# Shaping a nanobody against a cytochrome c domain

The target is a cytochrome c domain-containing protein from Acidobacteriota. The site combines a helical stretch with neighbouring loops, offering aromatic, aliphatic and polar groups to a 125-residue nanobody.

Target sequence: MPALILLATAAAAQQRQPQRIGQALYRDNCVVCHDIDKPQSKKLGPGFYQLFKRDKMPLSSMKPNREYIKVRVKFGGPLMPAFRQWLSDAEIDTLIDYIQSK

Starting nanobody: QVQLQESGGGLVQPGGSLRLSCAASGFTSSIDSMGWFRQAPGKEREFVAASLHAGYFTNYADSVKGRFTISTDNAKNTVYLQMNSLNSGDTAVYYCAAARHVGGPFDDPSGYDYWGQGTQVTVSS

Structure prediction before any mutation:
Amino acid sequence: MPALILLATAAAAQQRQPQRIGQALYRDNCVVCHDIDKPQSKKLGPGFYQLFKRDKMPLSSMKPNREYIKVRVKFGGPLMPAFRQWLSDAEIDTLIDYIQSK
Amino acid sequence: QVQLQESGGGLVQPGGSLRLSCAASGFTSSIDSMGWFRQAPGKEREFVAASLHAGYFTNYADSVKGRFTISTDNAKNTVYLQMNSLNSGDTAVYYCAAARHVGGPFDDPSGYDYWGQGTQVTVSS
Repeated sequence: MPALILLATAAAAQQRQPQRIGQALYRDNCVVCHDIDKPQSKKLGPGFYQLFKRDKMPLSSMKPNREYIKVRVKFGGPLMPAFRQWLSDAEIDTLIDYIQSK
Repeated sequence: QVQLQESGGGLVQPGGSLRLSCAASGFTSSIDSMGWFRQAPGKEREFVAASLHAGYFTNYADSVKGRFTISTDNAKNTVYLQMNSLNSGDTAVYYCAAARHVGGPFDDPSGYDYWGQGTQVTVSS
């Protein structure tokens, strides 16, 4: 009984750490320009409310696509800074997992 | 001023291959994103392929996936389009497009700042 409880708590901790890291990465790098929990956004960048449930990316005819989102985070756009110099690929993947979880 | 010059167009039989080239010149800052569009008579210009950020990301129109390959030679500021298994639906004027930095739509003409004059590809029996 005690060993099963310990294994369950360890698994839960492992699952929470990437989600918590992704949320912190979003708060520190994205939230100023991108709403994630509001269906209607008035910020400078497009809102990400349920982004991966949509038919199209905000600024493309492409369906929601992790690889393309990673391109935009790494290389930026006209009004969006490039993050490739201070966010690692793993951090960007974790950020995208957070966006996809919402 | 950035200038784009396409080459490699011509007449080809169905099932044949062509390789298009587009050389960019006249720039002092790097152009890192290039694309190919095409326009058949009586139709709107349509997306074919794009190479973003010096080839970090490539994408293709569904109609050409598996048959066409975009590639770059960054030292020469040149993009290529290898076109295999051509059919009559590929007949069009092919335009090269470029942007200093693509932050907008890569699959729409509005995402690109510079355009070539086009090269004709004709697939006929």

All structures here are computed, and every effect on binding comes from calculation rather than experiment. Numbering runs sequentially along each chain, not by an antibody scheme. Every substitution is in the nanobody, and each mutant is compared with the parent sequence, the best design up to that point.

## 1. What do His53→Ser and Gly103→Asn do?

Predicted binding is reduced, and the parent sequence stays. His53 in CDR2 rests against target Phe75, while Gly103 in CDR3 grazes target Arg72 and the Gly76–Pro78 loop. The mutant cannot be placed reliably. Either the lost ring or the added bulk could be responsible.

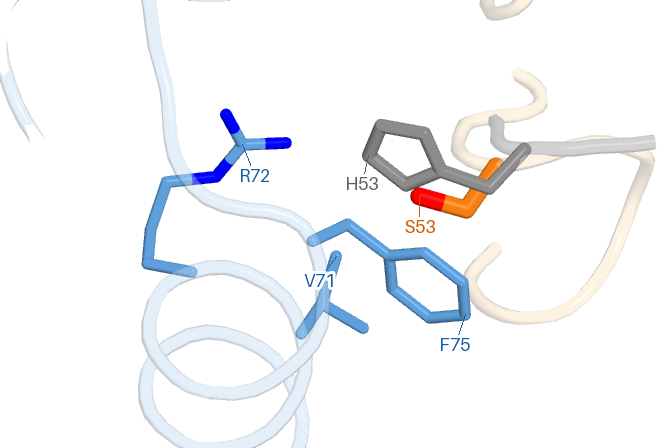
His53→Ser near target Val71, Arg72 and Phe75, with the old side chain gray, the new one orange and target residues blue. Dashes in these pictures mark polar contacts in a single prediction; only those that persist from model to model count as bonds in the text.

## 2. How does Phe57→Leu fare?

The modelled interface deteriorates sharply. Phe57 in CDR2 lies against Glu67, Tyr68 and Val71 of the target helix, whereas the leucine mutant has no dependable pose. Greasiness alone seems insufficient, and a short, branched side chain may cover this surface poorly.

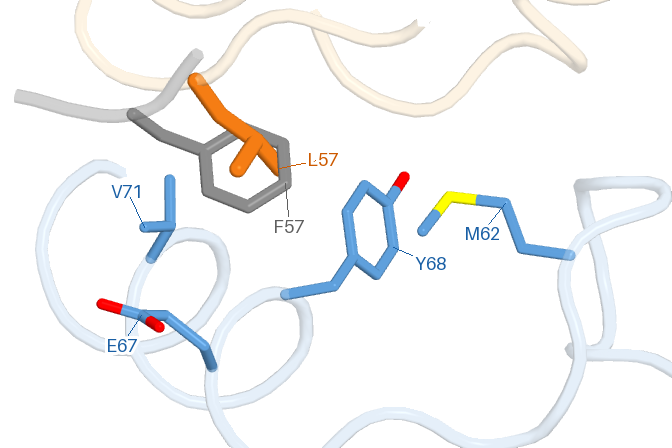
Phe57→Leu with target Met62, Glu67, Tyr68 and Val71.

## 3. What follows from Tyr56→Gln and Asp107→Tyr?

Predicted binding is greatly reduced. In the parent sequence, Tyr56 in CDR2 covers target Val71, Lys74 and Phe75, and Asp107 in CDR3 hydrogen-bonds to target Ser61. The mutant's position is uncertain, and the two substitutions cannot be judged separately.

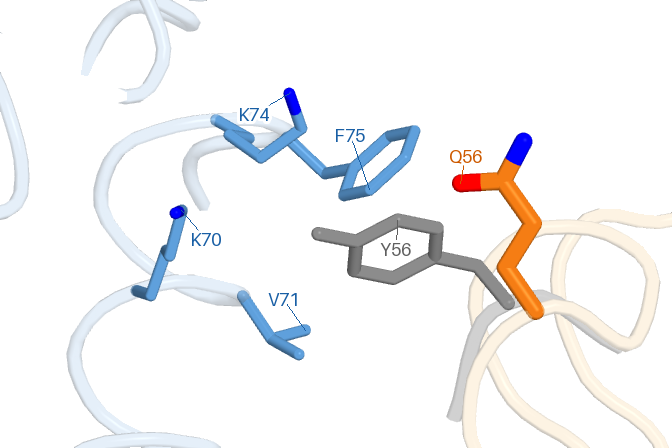
Tyr56→Gln overlaid on the earlier pose, beside target Lys70, Val71, Lys74 and Phe75.

## 4. What is the effect of Tyr56→Met?

The modelled interface deteriorates, and no trustworthy pose emerges. Methionine is hydrophobic but flexible, so the target's Val71, Lys74 and Phe75 may be better served by tyrosine's broad, rigid ring.

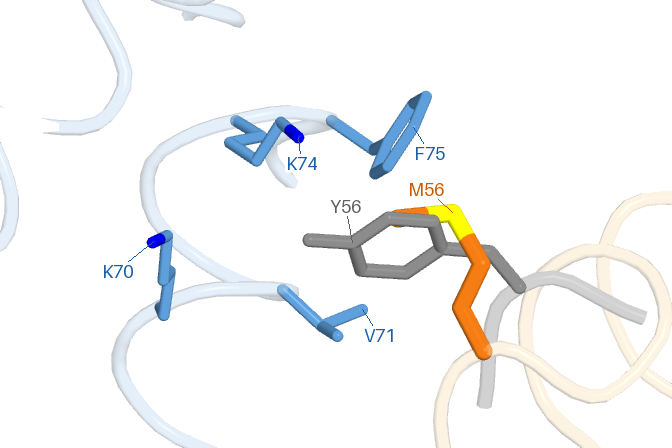
Tyr56→Met with target Lys70, Val71, Lys74 and Phe75.

## 5. What do Val102→Leu, Pro105→Glu and Asp107→Leu change?

Predicted binding is improved, and this mutant becomes the parent sequence. Leu102 keeps valine's backbone hydrogen bond to target Arg72. Where Pro105 only brushed target Leu59, Glu105 hydrogen-bonds to both the side chain and backbone of target Ser61. Leu107 trades aspartate's hydrogen bond for packing against target Ser61 and Met62.

The nanobody's Gly104 also gains backbone bonds to target Ser60 and Tyr68. CDR3 seems better seated, though no single substitution can claim the gain.

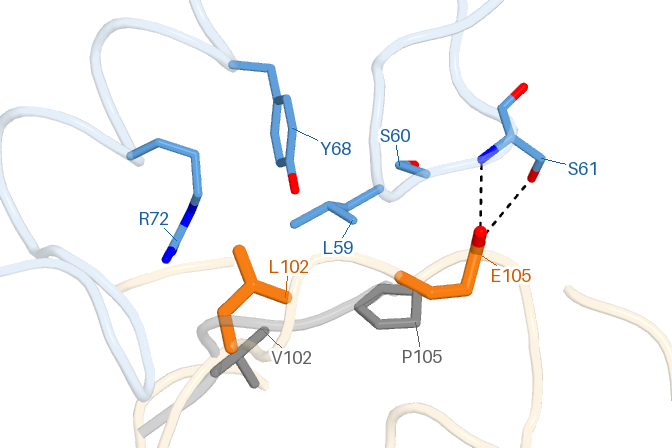
Val102→Leu and Pro105→Glu among target Leu59, Ser60, Ser61, Tyr68 and Arg72.

## 6. How do Glu105→Gln, Phe106→Leu and Leu107→Ser play out?

The modelled interface deteriorates badly, leaving no reliable pose. Phe106 ordinarily sits against target Met62 and Tyr68, with its two neighbours holding target Ser61. Removing a charge and shrinking two hydrophobic side chains plausibly loosens this whole stretch.

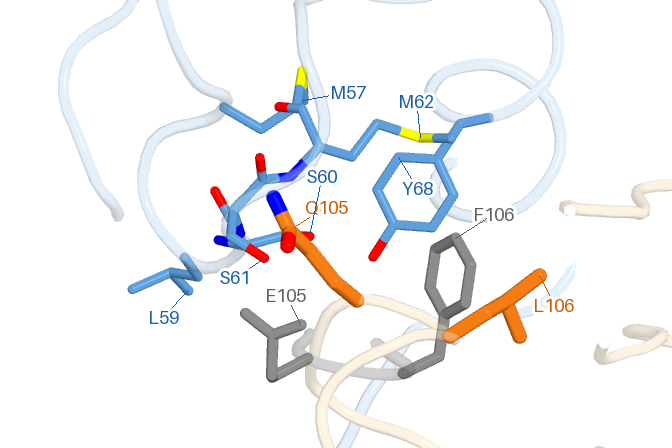
Glu105→Gln and Phe106→Leu superimposed on the earlier pose, near target Met57, Leu59, Ser60, Ser61, Met62 and Tyr68.

## 7. What comes of Arg100→Ser and Gly104→Trp?

The modelled interface improves, and both substitutions are carried forward. Position 100 has no lasting target contact before or after. Gly104 offered only backbone bonds, but Trp104 packs among target Leu59, Arg72, Gly77, Pro78 and Met80, with backbone bonds to target Tyr68 and Arg72 in place of Ser60 and Tyr68.

The large indole appears to fill available space, although the nanobody's Phe57 loses a contact with target Met62.

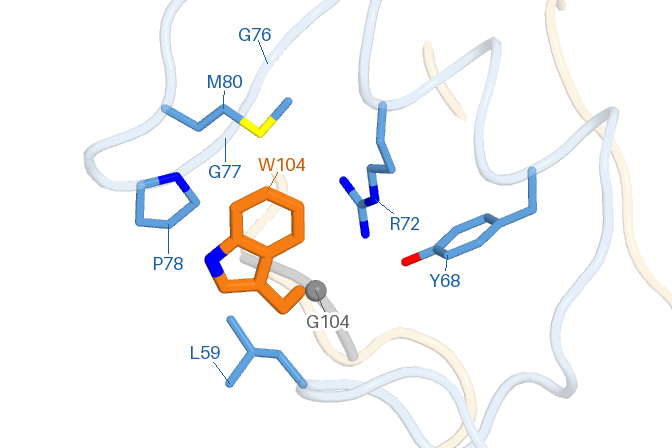
Gly104→Trp amid target Leu59, Tyr68, Arg72, Gly76, Gly77, Pro78 and Met80.

## 8. What does His101→Arg do?

Predicted binding is essentially unchanged, so the parent sequence stands. Neither side chain at this CDR3 position touches the target consistently. The nanobody's Phe57 regains target Met62, without evident benefit.

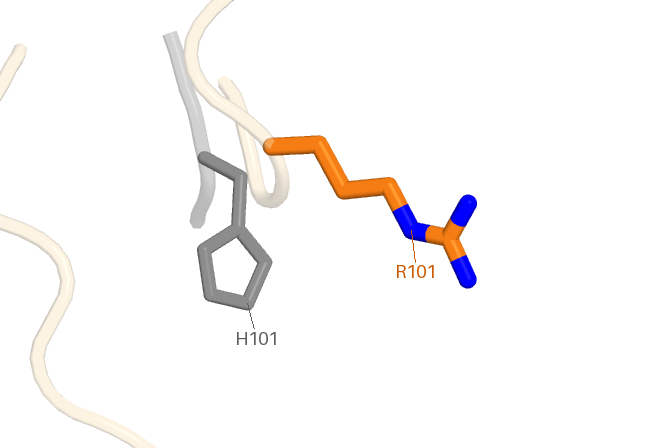
His101→Arg, with no target residue near enough to draw.

## 9. How do Tyr56→Gly, Phe57→Gln and Asn59→Leu fare?

A large reduction in predicted binding results, and the pose becomes uncertain. The mutant strips away both rings that cover the target helix and alters Asn59, which touches target Met62. Lost aromatic packing is a likely cause, though it is not isolated.

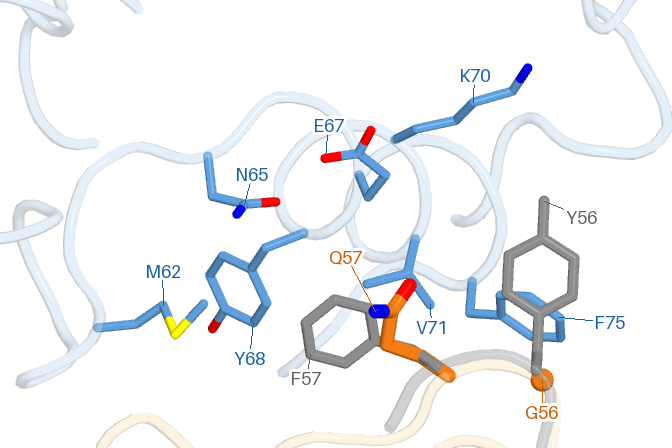
Phe57→Gln and Tyr56→Gly laid over the earlier pose, with target Met62, Asn65, Glu67, Tyr68, Lys70, Val71 and Phe75.

## 10. What happens with Tyr56→Phe, Trp104→Asp and Phe106→Ile?

The modelled interface deteriorates markedly. Phe56 retains target Val71 and Phe75 but loses Lys74. Asp104 keeps only packing on target Leu59 and a backbone bond to Tyr68, while Ile106 holds target Met62 but loses Tyr68. New contacts from the nanobody's Leu52 and Phe57 apparently cannot offset so much lost coverage.

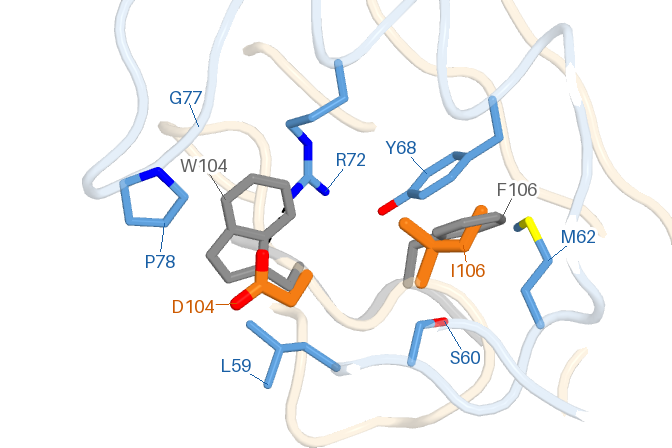
Trp104→Asp and Phe106→Ile near target Leu59, Ser60, Met62, Tyr68, Arg72, Gly77 and Pro78.

## 11. What is the result of Tyr56→Val and Phe57→Glu?

Predicted binding is strongly reduced, with no convincing placement. Valine has less reach than the tyrosine that meets target Phe75. Glutamate would put a negative charge near target Glu67 and Val71, where phenylalanine packed. Either could plausibly unsettle CDR2.

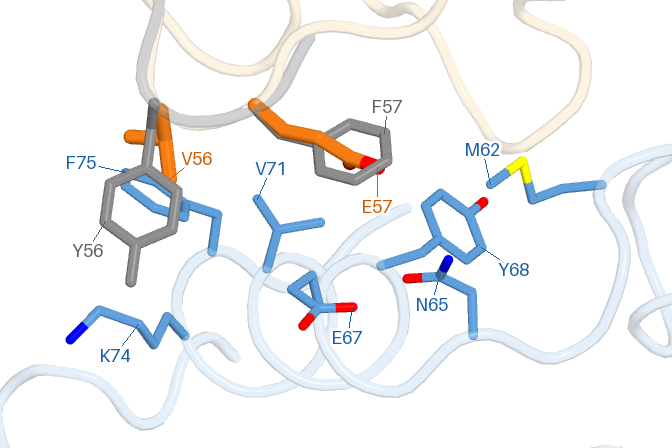
Phe57→Glu and Tyr56→Val mapped onto the earlier pose, beside target Met62, Asn65, Glu67, Tyr68, Val71, Lys74 and Phe75.

## 12. What do His53→Arg, Trp104→Pro and Phe106→Ile bring?

The modelled interface deteriorates severely. Arg53 keeps target Phe75 but loses Val71 and approaches the like-charged Arg84. Pro104 touches target Leu59 and makes backbone bonds to Ser60 and Tyr68, but gives up tryptophan's other contacts. Ile106 preserves phenylalanine's partners, and CDR2 gains some packing elsewhere. Repulsion and the missing indole may both contribute.

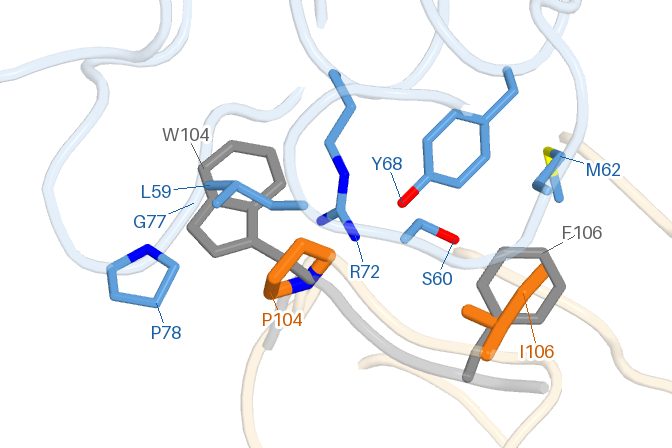
Trp104→Pro and Phe106→Ile with target Leu59, Ser60, Met62, Tyr68, Arg72, Gly77 and Pro78.

## 13. How does Ser33→Ala fare?

Predicted binding is improved, and Ala33 joins the parent sequence. This CDR1 position makes no steady contact with the target in either form, so the contacts do not explain the gain.

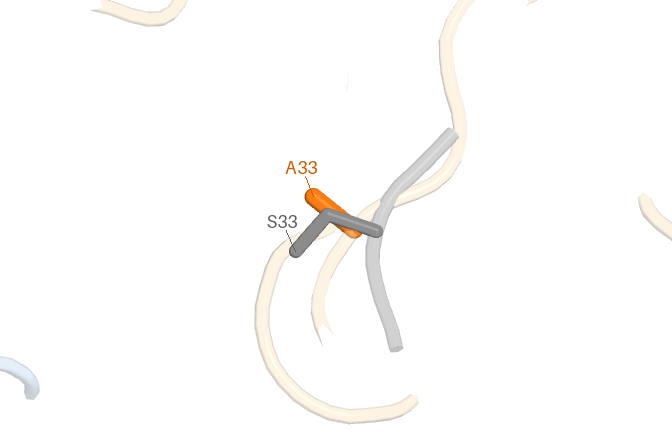
Ser33→Ala, too distant from the target for any of its residues to appear.

## 14. What follows from Trp104→Gly?

Predicted binding is reduced. Glycine retains the backbone bond to target Tyr68 but loses the bond to Arg72 and all the indole's packing. The nanobody's Leu102 picks up a backbone bond to target Arg72, while its Asn59 and Leu107 each lose some packing. This lone reversal shows that tryptophan itself helps in the model.

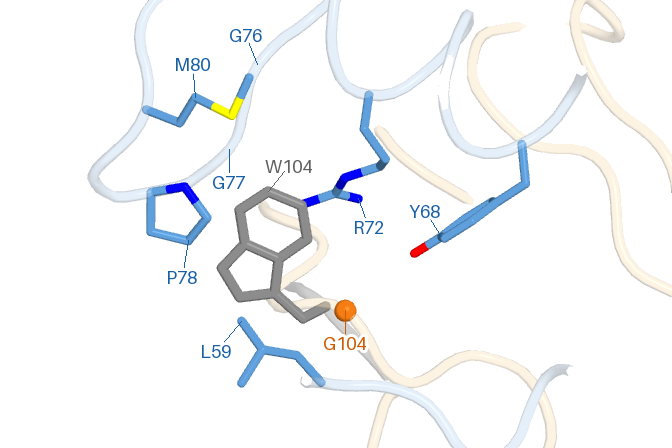
Trp104→Gly among target Leu59, Tyr68, Arg72, Gly76, Gly77, Pro78 and Met80.

## 15. What do Gly103→Lys, Glu105→Val and Leu107→Asp do?

The modelled interface deteriorates steeply. Lys103 keeps glycine's backbone bond to target Arg72, but introduces a like charge nearby. Val105 cannot reproduce glutamate's bonds to target Ser61 and merely skims Leu59. Asp107 bonds to target Ser61 at the expense of leucine's packing, and Trp104 loses its backbone bond to target Tyr68. The losses probably compound.

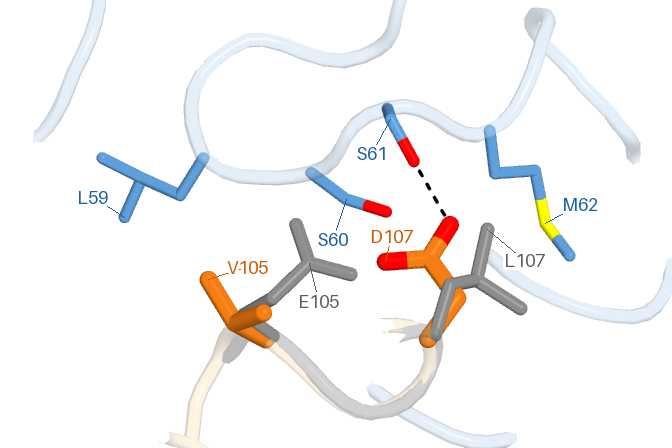
Leu107→Asp and Glu105→Val beside target Leu59, Ser60, Ser61 and Met62.

## 16. What comes of Phe57→Met?

Predicted binding is reduced, so phenylalanine stays. Methionine still meets target Glu67, Tyr68 and Val71, but no longer Met62. Its long chain may mimic the ring better than leucine does, while still covering less surface.

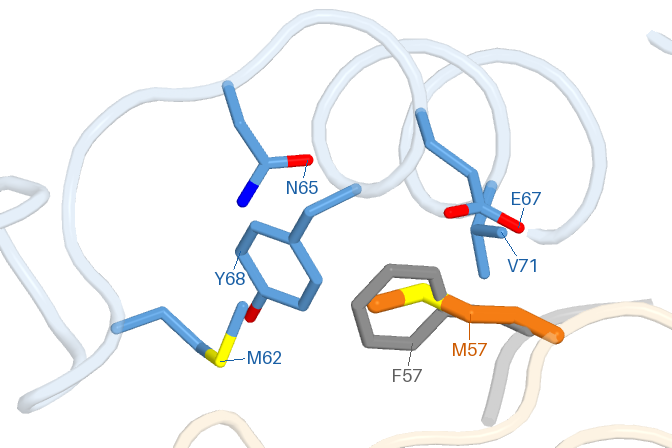
Phe57→Met with target Met62, Asn65, Glu67, Tyr68 and Val71.

## The resulting design

Mutant 13 is the best overall, with a confidently modelled interface and predicted binding much improved over the start. It carries Ser33→Ala, Arg100→Ser, Val102→Leu, Gly104→Trp, Pro105→Glu and Asp107→Leu.

Final nanobody: QVQLQESGGGLVQPGGSLRLSCAASGFTSSIDAMGWFRQAPGKEREFVAASLHAGYFTNYADSVKGRFTISTDNAKNTVYLQMNSLNSGDTAVYYCAAASHLGWEFLDPSGYDYWGQGTQVTVSS

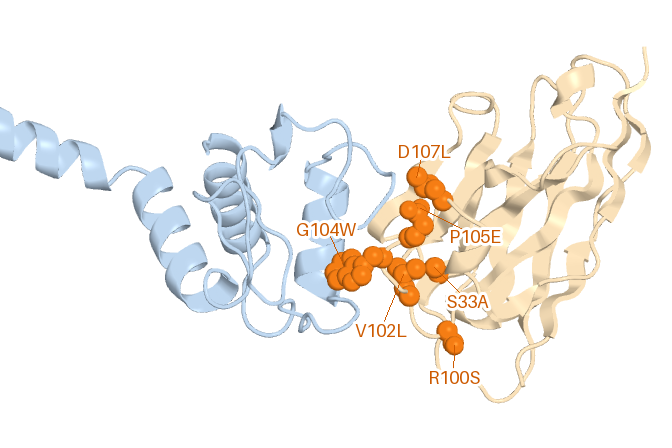
The final complex, with the target pale blue, the nanobody pale orange and side chains that differ from the start as orange spheres.

## What this target wants

The predictions favor aromatic coverage of the target helix by the nanobody's Tyr56 and Phe57, with His53 alongside. In CDR3, they favor Trp104 between target Leu59 and the Gly77–Met80 loop, and backbone hydrogen bonds to target Tyr68 and Arg72. Single substitutions support Tyr56, Phe57 and Trp104 directly, and also Ala33, for unexplained reasons.

Combined substitutions more tentatively favor a hydrogen-bond acceptor, Glu105, at target Ser61, hydrophobic Phe106 and Leu107 against target Met62, and glycine at nanobody position 103. The models argue against replacing the key rings with smaller or more flexible side chains and, less firmly, against placing positive charge near target Arg72 or Arg84.